# Nanobody replacements against L-threonylcarbamoyladenylate synthase

The target, L-threonylcarbamoyladenylate synthase from Bacteroidales: MFNAAEMSMQDDIEAAVSVLRGGGVILYPTDTVWGLGCDACNDYAVAHIFDIKRRPSAKSMLLLVSGMEMVSRHVASVPDAARSILADAKRPTTIIYDSVRSISPLLFAEDGSVGIRIPDYHFCAELCRLLGKPIVSTSANISGHPAPAAFAQIDRQIIDAADYVCETGRAGRPQMQPSDIIKVSADGTVTNIRVFDSGLDQRPKG

The starting nanobody, numbered sequentially like the target: QVQLVETGGGLVQPGGSLRLSCTASGFTFSEYQMTWYRQAPGKQRELVAVIKANGNYKNYTDSVRGRFTISRDNTKNMVYLQMNSLKPEDTAVYYCNVPPSNSWGQGTQVTVSS

Co-folded model of the target and the binder:
């Protein structure tokens, strides 16, 4: 029996990973917003997330990975431009890749691409590292409902549907801005899909 | 309510071909990707093929790649699976499905035997 007040972050991570390994769905904090996630290589788990969200399956979901080594295992040829963008990134950055492999076929976008992000957040990095596979990341809401800004705003229906609800980060952690999204085609072409200015650089600032 | 009706199964010899069809209703068909699954005796149901909503992207499990072709007709709410160069290991009940739906039809039996 766990006492939630005494559960460490590491205990929380290990419990979540155990659920992920079993094909379950977790509700977990990220470096952007709270997410629903599962093992990206498990077709049943992926289908379950679509069901929970009532999501038209025409839309893809984002993947979290532990680092560039995991990216290289799942992207047939990582463009040099993608490596440069990530090395210089100042914000959470999702790269959309053309040649993703070894994940559930349910996760591809309409053009066959997949968005992948390396989270700058220890909790998520450890989840991915211990699982050894990409983790699905999608916002913690029913499709068409507003994305919750904090744990307290997550619909009870979503909480009840998750097989594990992480304890870490519930205490009102401020919602981070969504990630930047940059498509890098296999030929090296870079397309900014969504890029936010830093708050310090925006005009007008005053 | 989602309803899915599979047809086109049968008995064929190895190397033969079959074309499966699936009629879908109860949802806006053109907004959803469609899938084929199969279940061999004593095994778990497995994903076979996926086609995106507009039909422009298709993907397959490795064991059928190059032999099976998934397609769709959004005007008729139909999804198809053309199965060529069939092997005994393709013997299974074949189901279409629409994620996020957990509704399954009866499926259609495909038997590949000499």
């Amino acid at each position: 029996m766990f006492n939630a007040a005494e559960m460490s972050m590491q205990d929380d991570i290990e419990a979540a990973v155990s659920v992920l390994r079993g094909g379950g769905v977790i509700l977990y904090p990220t470096d952007t917003v709270w997410g629903l996630g599962c093992d990206a290589c498990n077709d049943y788990a992926v289908a379950h997330i679509f069901d929970i969200k009532r999501r038209p399956s025409a839309k893809s979901m984002l993947l979290l990975v532990s680092g560039m080594e995991m990216v290289s295992r799942h992207v047939a040829s990582v463009p040099d431009a993608a490596r440069s963008i990530l090395a210089d990134a100042k914000r959470p950055t999702t790269i959309i890749y053309d040649s993703v492999r070894s994940i559930s076929p349910l996760l591809f976008a309409e053009d066959g691409s997949v968005g992948i992000r390396i989270p700058d957040y220890h909790f998520c990095a450890e989840l991915c590292r211990l699982l050894g596979k990409p983790i699905v990341s999608t916002s913690a809401n029913i499709s068409g409902h507003p994305a919750p800004a904090a744990f307290a705003q997550i619909d009870r229906q979503i909480i009840d549907a998750a097989d594990y609800v992480c304890e870490t980060g519930r205490a009102g952690r401020p919602q981070m801005q969504p990630s930047d999204i940059i498509k890098v085609s296999a030929d090296g072409t870079v397309t900014n899909i969504r890029v936010f200015d830093s708050g310090l650089d925006q005009r007008p600032k005053g | 309510q989602v309803q899915l009706v599979e047809t086109g199964g049968g008995l064929v010899q190895p190397g033969g071909s079959l074309r499966l069809s699936c009629t879908a209703s109860g949802f806006t068909f053109s907004e959803y990707q469609m899938t084929w699954y199969r279940q061999a005796p004593g095994k778990q149901r497995e994903l076979v093929a996926v086609i995106k909503a507009n039909g422009n992207y298709k993907n397959y499990t490795d064991s059928v790649r190059g032999r099976f072709t998934i397609s769709r007709d959004n005007t008729k709410n139909m999804v198809y699976l053309q199965m060529n160069s069939l092997k005994p290991e393709d013997t299974a009940v074949y189901y279409c499905n629409v994620p996020p739906s957990n509704s399954w039809g009866q499926g259609t039996q495909v038997t590949v035997s000499s």

All structures and binding effects here come from computer prediction, not from lab measurement.

## Step 1: tyrosine 32 to phenylalanine, alanine 53 to glutamate

In this variant, predicted recognition of the target about equals that of the starting design, which remains the current lead. In CDR1, Phe32 gives up tyrosine's contact with target Pro56. In CDR2, Glu53 trades a backbone hydrogen bond to target Glu110 for packing that brings like charges together. The contacts don't explain why this costs so little.

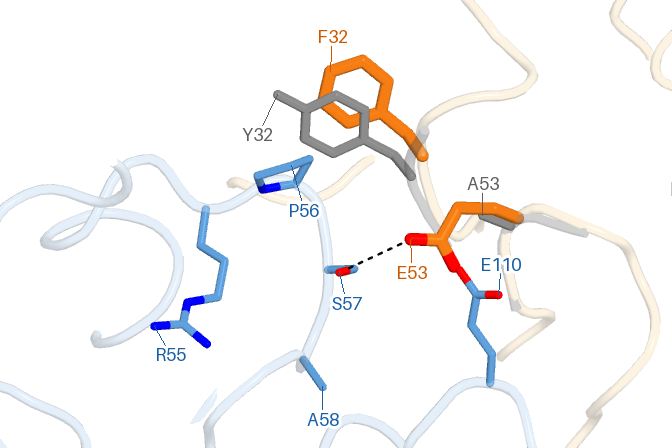
Tyrosine 32 to phenylalanine and alanine 53 to glutamate near target Pro56 and Glu110, with old side chains gray, new ones orange and target residues blue. Dashes in these pictures mark polar contacts in a single prediction; the text goes by what most predictions agree on, which may be fewer bonds.

## Step 2: tyrosine 32 to isoleucine

Here's my read on isoleucine 32: probably no real difference in predicted affinity, so the current lead stays. Isoleucine rests against target Pro56 as tyrosine does, suggesting that this contact needs no aromatic ring.

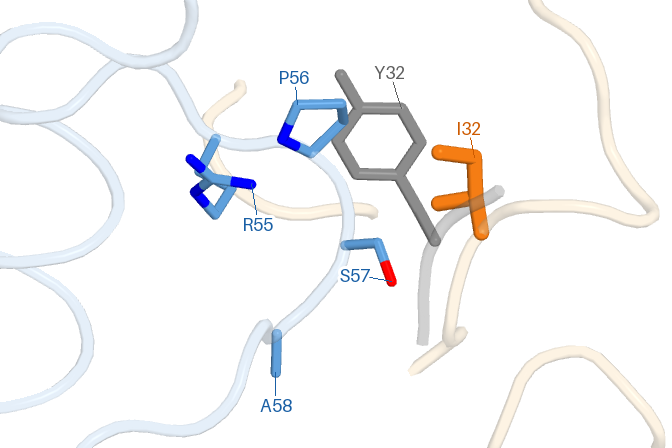
Tyrosine 32 to isoleucine, with target Arg55, Pro56 and Ser57.

## Step 3: proline 100 to glycine

Incorporating glycine 100 is expected to boost affinity, and this becomes the current lead. The CDR3 proline presses against target Phe50, Asp51 and Arg54, whereas glycine only grazes Ala47, Phe50 and Asp51. Lost packing doesn't explain a gain, but a smaller, more flexible residue may let the loop settle against this target helix.

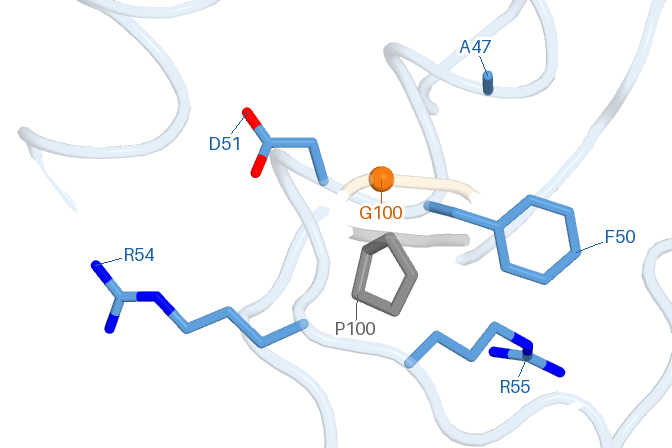
Proline 100 to glycine, with target Ala47, Phe50, Asp51 and Arg54.

## Step 4: lysine 52 to arginine

With arginine 52, modelled recognition is poorer than in the current lead, so it is dropped. Lysine hydrogen-bonds to the backbone of target Leu106 and Phe108. Arginine keeps only the Phe108 bond while adding contact with Ala109, and binder Asn54 loses its backbone bond to target Glu110. The bulkier tip may disturb how CDR2 sits.

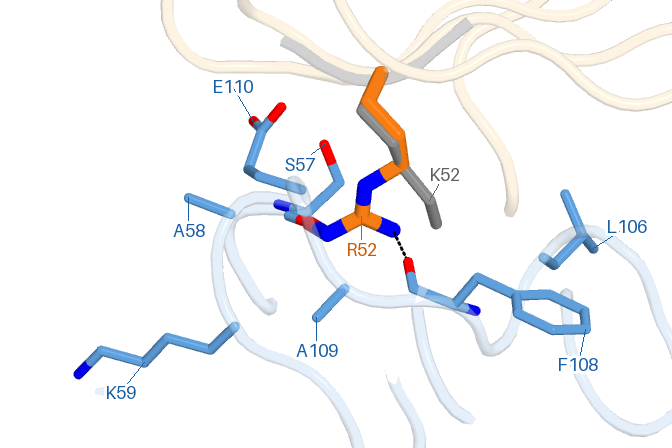
Lysine 52 to arginine, with target Leu106, Phe108, Ala109 and Glu110.

## Step 5: valine 50 to glutamate

My read on glutamate 50 is a large loss in predicted affinity, and it is discarded. Valine sits against target Pro105, while the variant has no reliably modelled complex. Burying a charge against a nonpolar ring is a plausible cause.

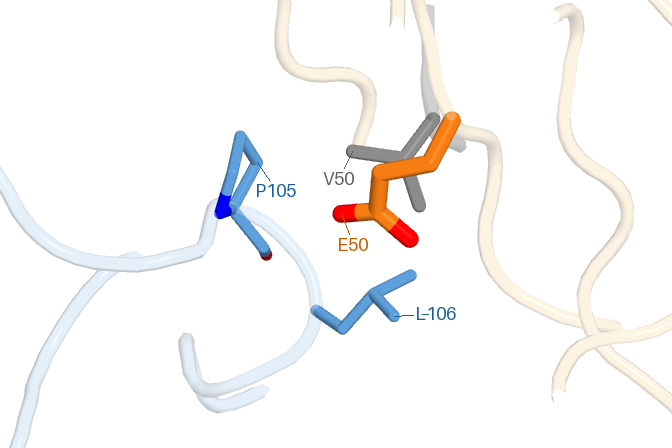
Valine 50 to glutamate, with target Pro105 and Leu106.

## Step 6: glutamate 31 to aspartate

Incorporating aspartate 31 is predicted to leave affinity about the same, and the current lead stands. Both acids merely brush target Pro56 and Ser57, so shortening this CDR1 side chain probably has little to disturb.

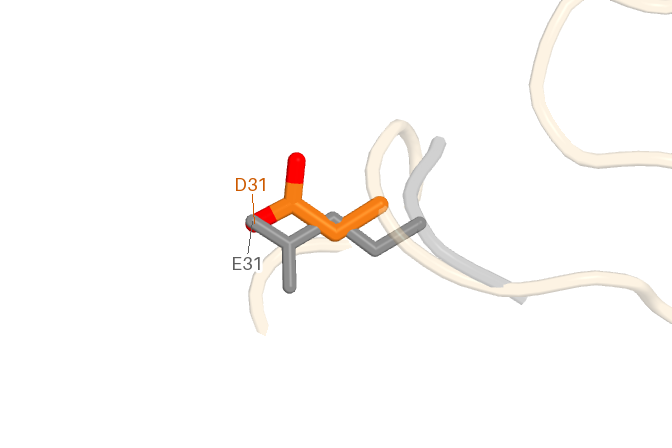
Glutamate 31 to aspartate, with no target residue close enough to draw.

## Step 7: threonine 35 to histidine, glycine 100 to asparagine

In this variant, predicted recognition is far poorer than in the current lead, and neither replacement is kept. Binder Thr35 lies just within reach of target Leu106, and Gly100 skims the helix carrying target Phe50. With both enlarged, no convincing binding arrangement emerges. Crowding could be responsible, at either site or both.

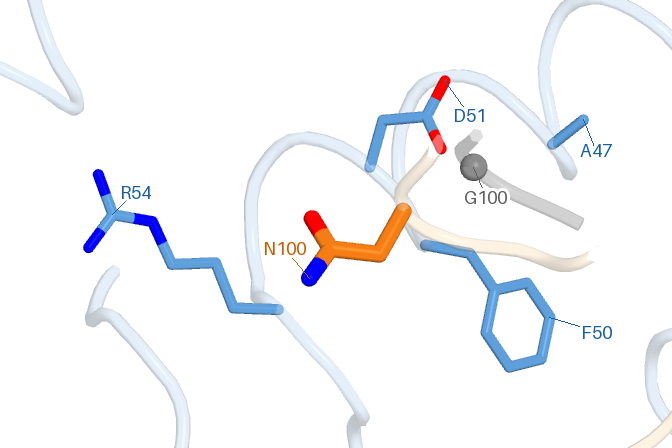
Glycine 100 to asparagine, with target Ala47, Phe50 and Asp51.

## Step 8: asparagine 54 to threonine

Here's my read on threonine 54: probably a gain in predicted affinity, making this the current lead. Threonine keeps asparagine's backbone hydrogen bond to target Glu110 and adds a side-chain bond, a natural job for a hydroxyl facing an acidic residue. Binder Gly100 also gains a backbone bond to target Asp51, so the benefit may not be purely local.

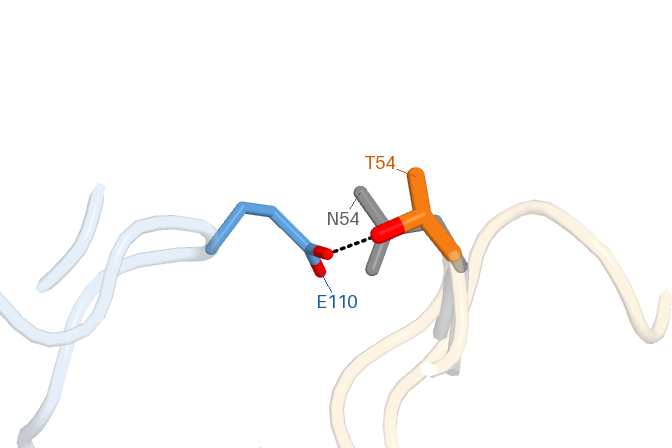
Asparagine 54 to threonine, with target Glu110.

## Step 9: proline 99 to valine, asparagine 102 to serine

Incorporating this CDR3 pair is expected to reduce affinity, so it is set aside. Val99 keeps proline's contact with target Phe50 and also reaches Ser57, but Ser102 lacks asparagine's packing against target Asp51. Binder Thr54 and Gly100 also lose their backbone bonds to the target. Those losses may explain the result, though I can't assign it to either replacement.

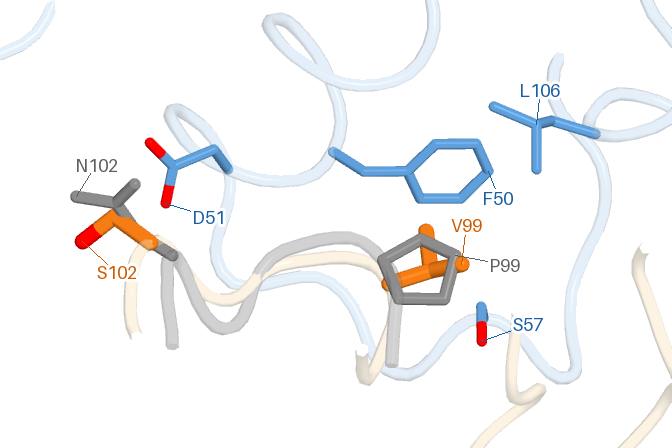
Proline 99 to valine and asparagine 102 to serine, with target Phe50, Asp51 and Ser57.

## Step 10: alanine 53 to proline

With proline 53, computed recognition roughly matches the current lead, which is retained. Proline has no backbone NH to donate, and alanine's hydrogen bond to target Glu110 disappears. New packing of binder Thr54 on target Glu110, and of binder Pro99 on target Leu106, may compensate.

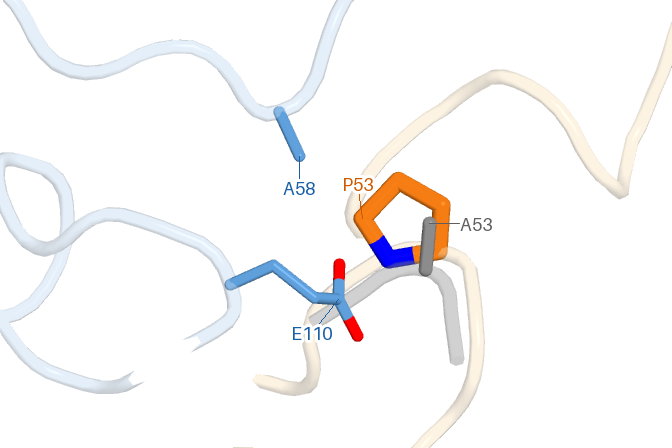
Alanine 53 to proline, with target Ala58 and Glu110.

## Step 11: proline 99 to isoleucine

My read on isoleucine 99 is a likely drop in predicted affinity, so proline stays. Isoleucine extends the contact with target Phe50 to Ala47 and Leu106, yet binder Thr54 loses its backbone bond to target Glu110. Extra bulk in CDR3 may shift the nanobody at CDR2's expense.

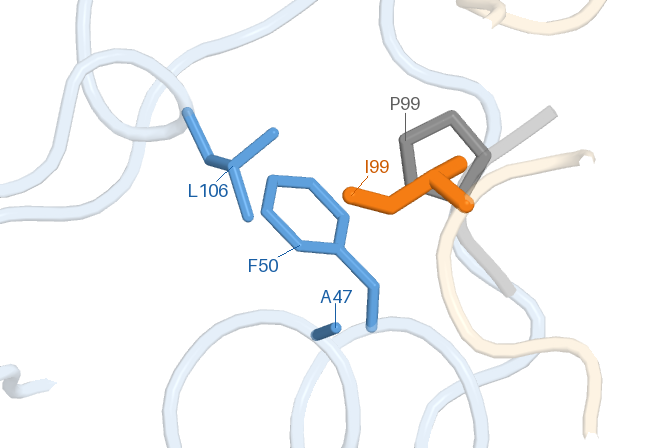
Proline 99 to isoleucine, with target Ala47, Phe50 and Leu106.

## Step 12: tyrosine 32 to isoleucine, valine 50 to phenylalanine

Incorporating both is predicted to reduce affinity sharply, and the current lead holds. There, binder Tyr32 touches target Arg55 and Ser57, and binder Val50 meets target Pro105. The variant gives no trustworthy complex to compare. Since isoleucine 32 is tolerated in step 2, I suspect the phenylalanine ring is too large, though it is never tested alone.

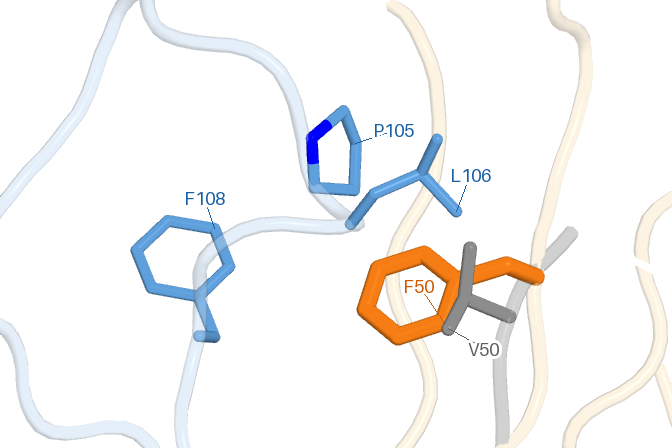
Valine 50 to phenylalanine, with target Pro105, Leu106 and Phe108.

## Step 13: lysine 52 to glycine, proline 99 to valine

In this variant, predicted recognition improves on the current lead, and both replacements are carried forward. Gly52 gives up lysine's hydrogen bond to target Phe108 and only grazes Glu110, while Val99 keeps the contact with target Phe50. Binder Gly100 loses its bond to target Asp51.

Meanwhile, binder Tyr57 gains a hydrogen bond to the backbone of target Pro105, and binder Val50 and Thr54 gain packing on target Leu106 and Glu110, respectively. Removing lysine may let these neighbors close in, but neither replacement is isolated.

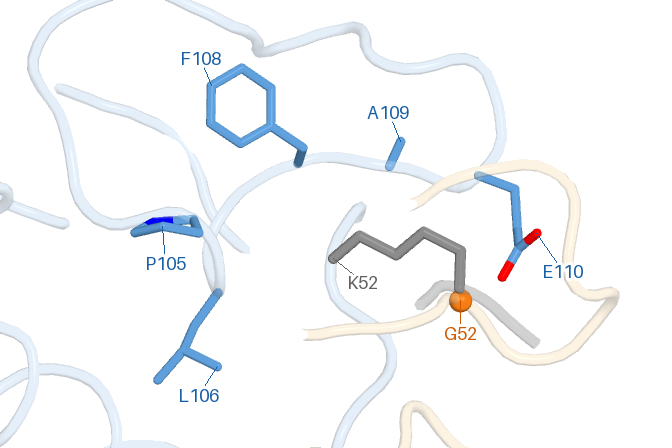
Lysine 52 to glycine, with target Pro105, Leu106, Phe108 and Glu110.

## Step 14: glycine 52 to arginine, serine 101 to methionine

Here's my read on this pair: probably a loss in predicted affinity, so neither is kept. Unlike glycine, Arg52 hydrogen-bonds to the backbone of target Ala58, Leu106 and Phe108, but binder Tyr57 loses its bond to target Pro105. Met101 only brushes target Asp51, where serine has no lasting contact. Step 4 makes arginine the likelier culprit, despite its extra bonds.

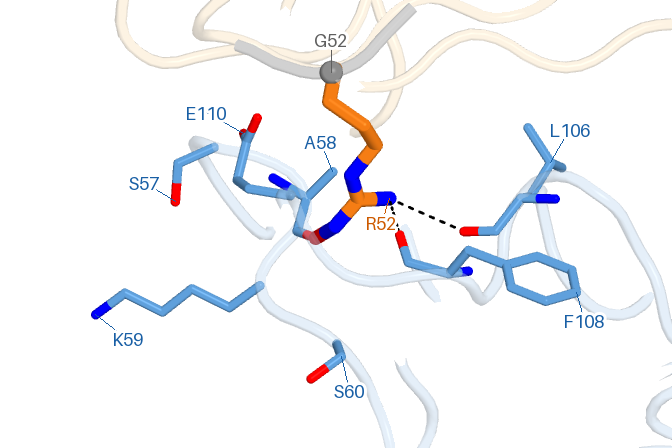
Glycine 52 to arginine, with target Ala58, Leu106, Phe108 and Glu110.

## Step 15: threonine 54 to asparagine

Restoring asparagine 54 is not expected to alter affinity appreciably, and threonine stays. The side-chain bond to target Glu110 goes, but the backbone bond and packing remain. Threonine's advantage in step 8 apparently depends on the surrounding residues.

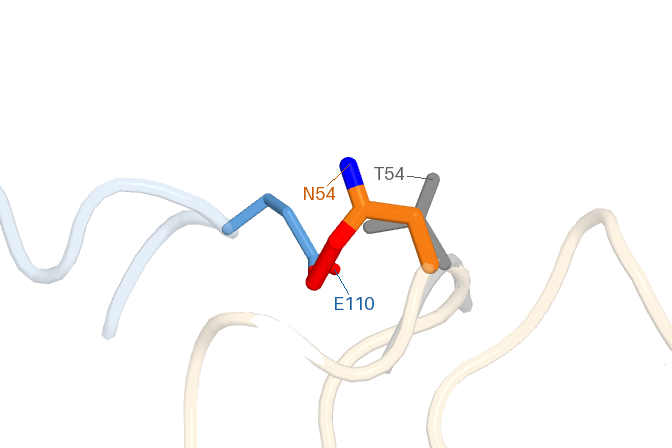
Threonine 54 to asparagine, with target Glu110.

## Step 16: threonine 35 to leucine

With leucine 35, modelled recognition is poorer than in the current lead, so it is rejected. Leucine packs against target Leu106, which threonine only approaches. That contact looks favorable and doesn't explain the loss, though limited room would also fit step 7.

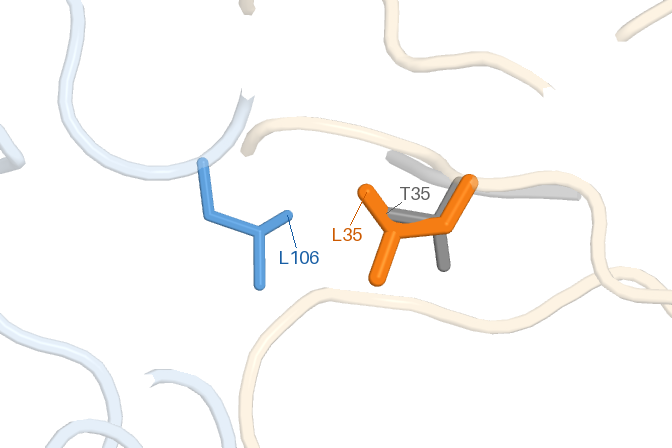
Threonine 35 to leucine, with target Leu106.

## The resulting design

The best design overall comes from step 13: QVQLVETGGGLVQPGGSLRLSCTASGFTFSEYQMTWYRQAPGKQRELVAVIGATGNYKNYTDSVRGRFTISRDNTKNMVYLQMNSLKPEDTAVYYCNVVGSNSWGQGTQVTVSS

It carries lysine 52 to glycine, asparagine 54 to threonine, proline 99 to valine and proline 100 to glycine. It is predicted to bind far better than the start, with a confidently modelled interface.

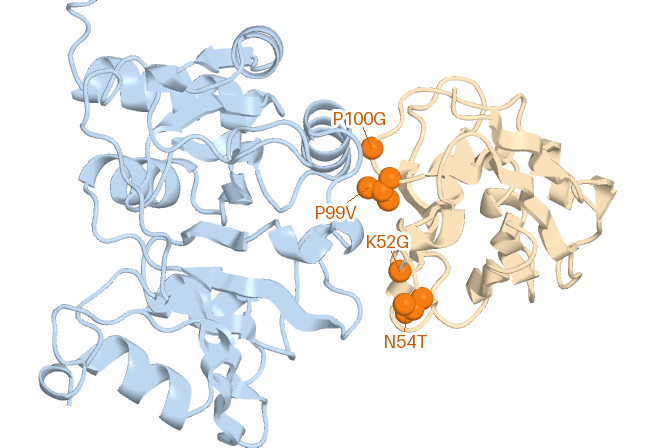
The final complex, with the target pale blue, the binder pale orange and side chains that differ from the start as orange spheres.

## What this target wants from a binder

The predictions favor nonpolar contact with target Pro105 and Leu106, supplied by binder Leu47 and a compact Val50. Binder Gln33 and Tyr57 add hydrogen bonds to the backbone of that patch, and Tyr57 also lies against the target's Phe108–Gly112 stretch. Framework residues Gln44 and Arg45 engage target Tyr44.

Target Glu110 takes backbone hydrogen bonds from binder positions 53 and 54. Position 53 is forgiving, while 54 suits a small polar residue, with threonine ahead in one setting and level with asparagine in another. By target Phe50, the models favor glycine at binder position 100 and a modest nonpolar residue at 99. Valine there succeeds in company with glycine 52.

The predictions argue against glutamate at binder position 50, arginine at 52, leucine at 35 and isoleucine at 99. Phenylalanine 50, histidine 35 and asparagine 100 are also suspect, though seen only in pairs. Several larger side chains add contacts yet lower predicted affinity, so judge each replacement by what its neighbors gain or lose as well.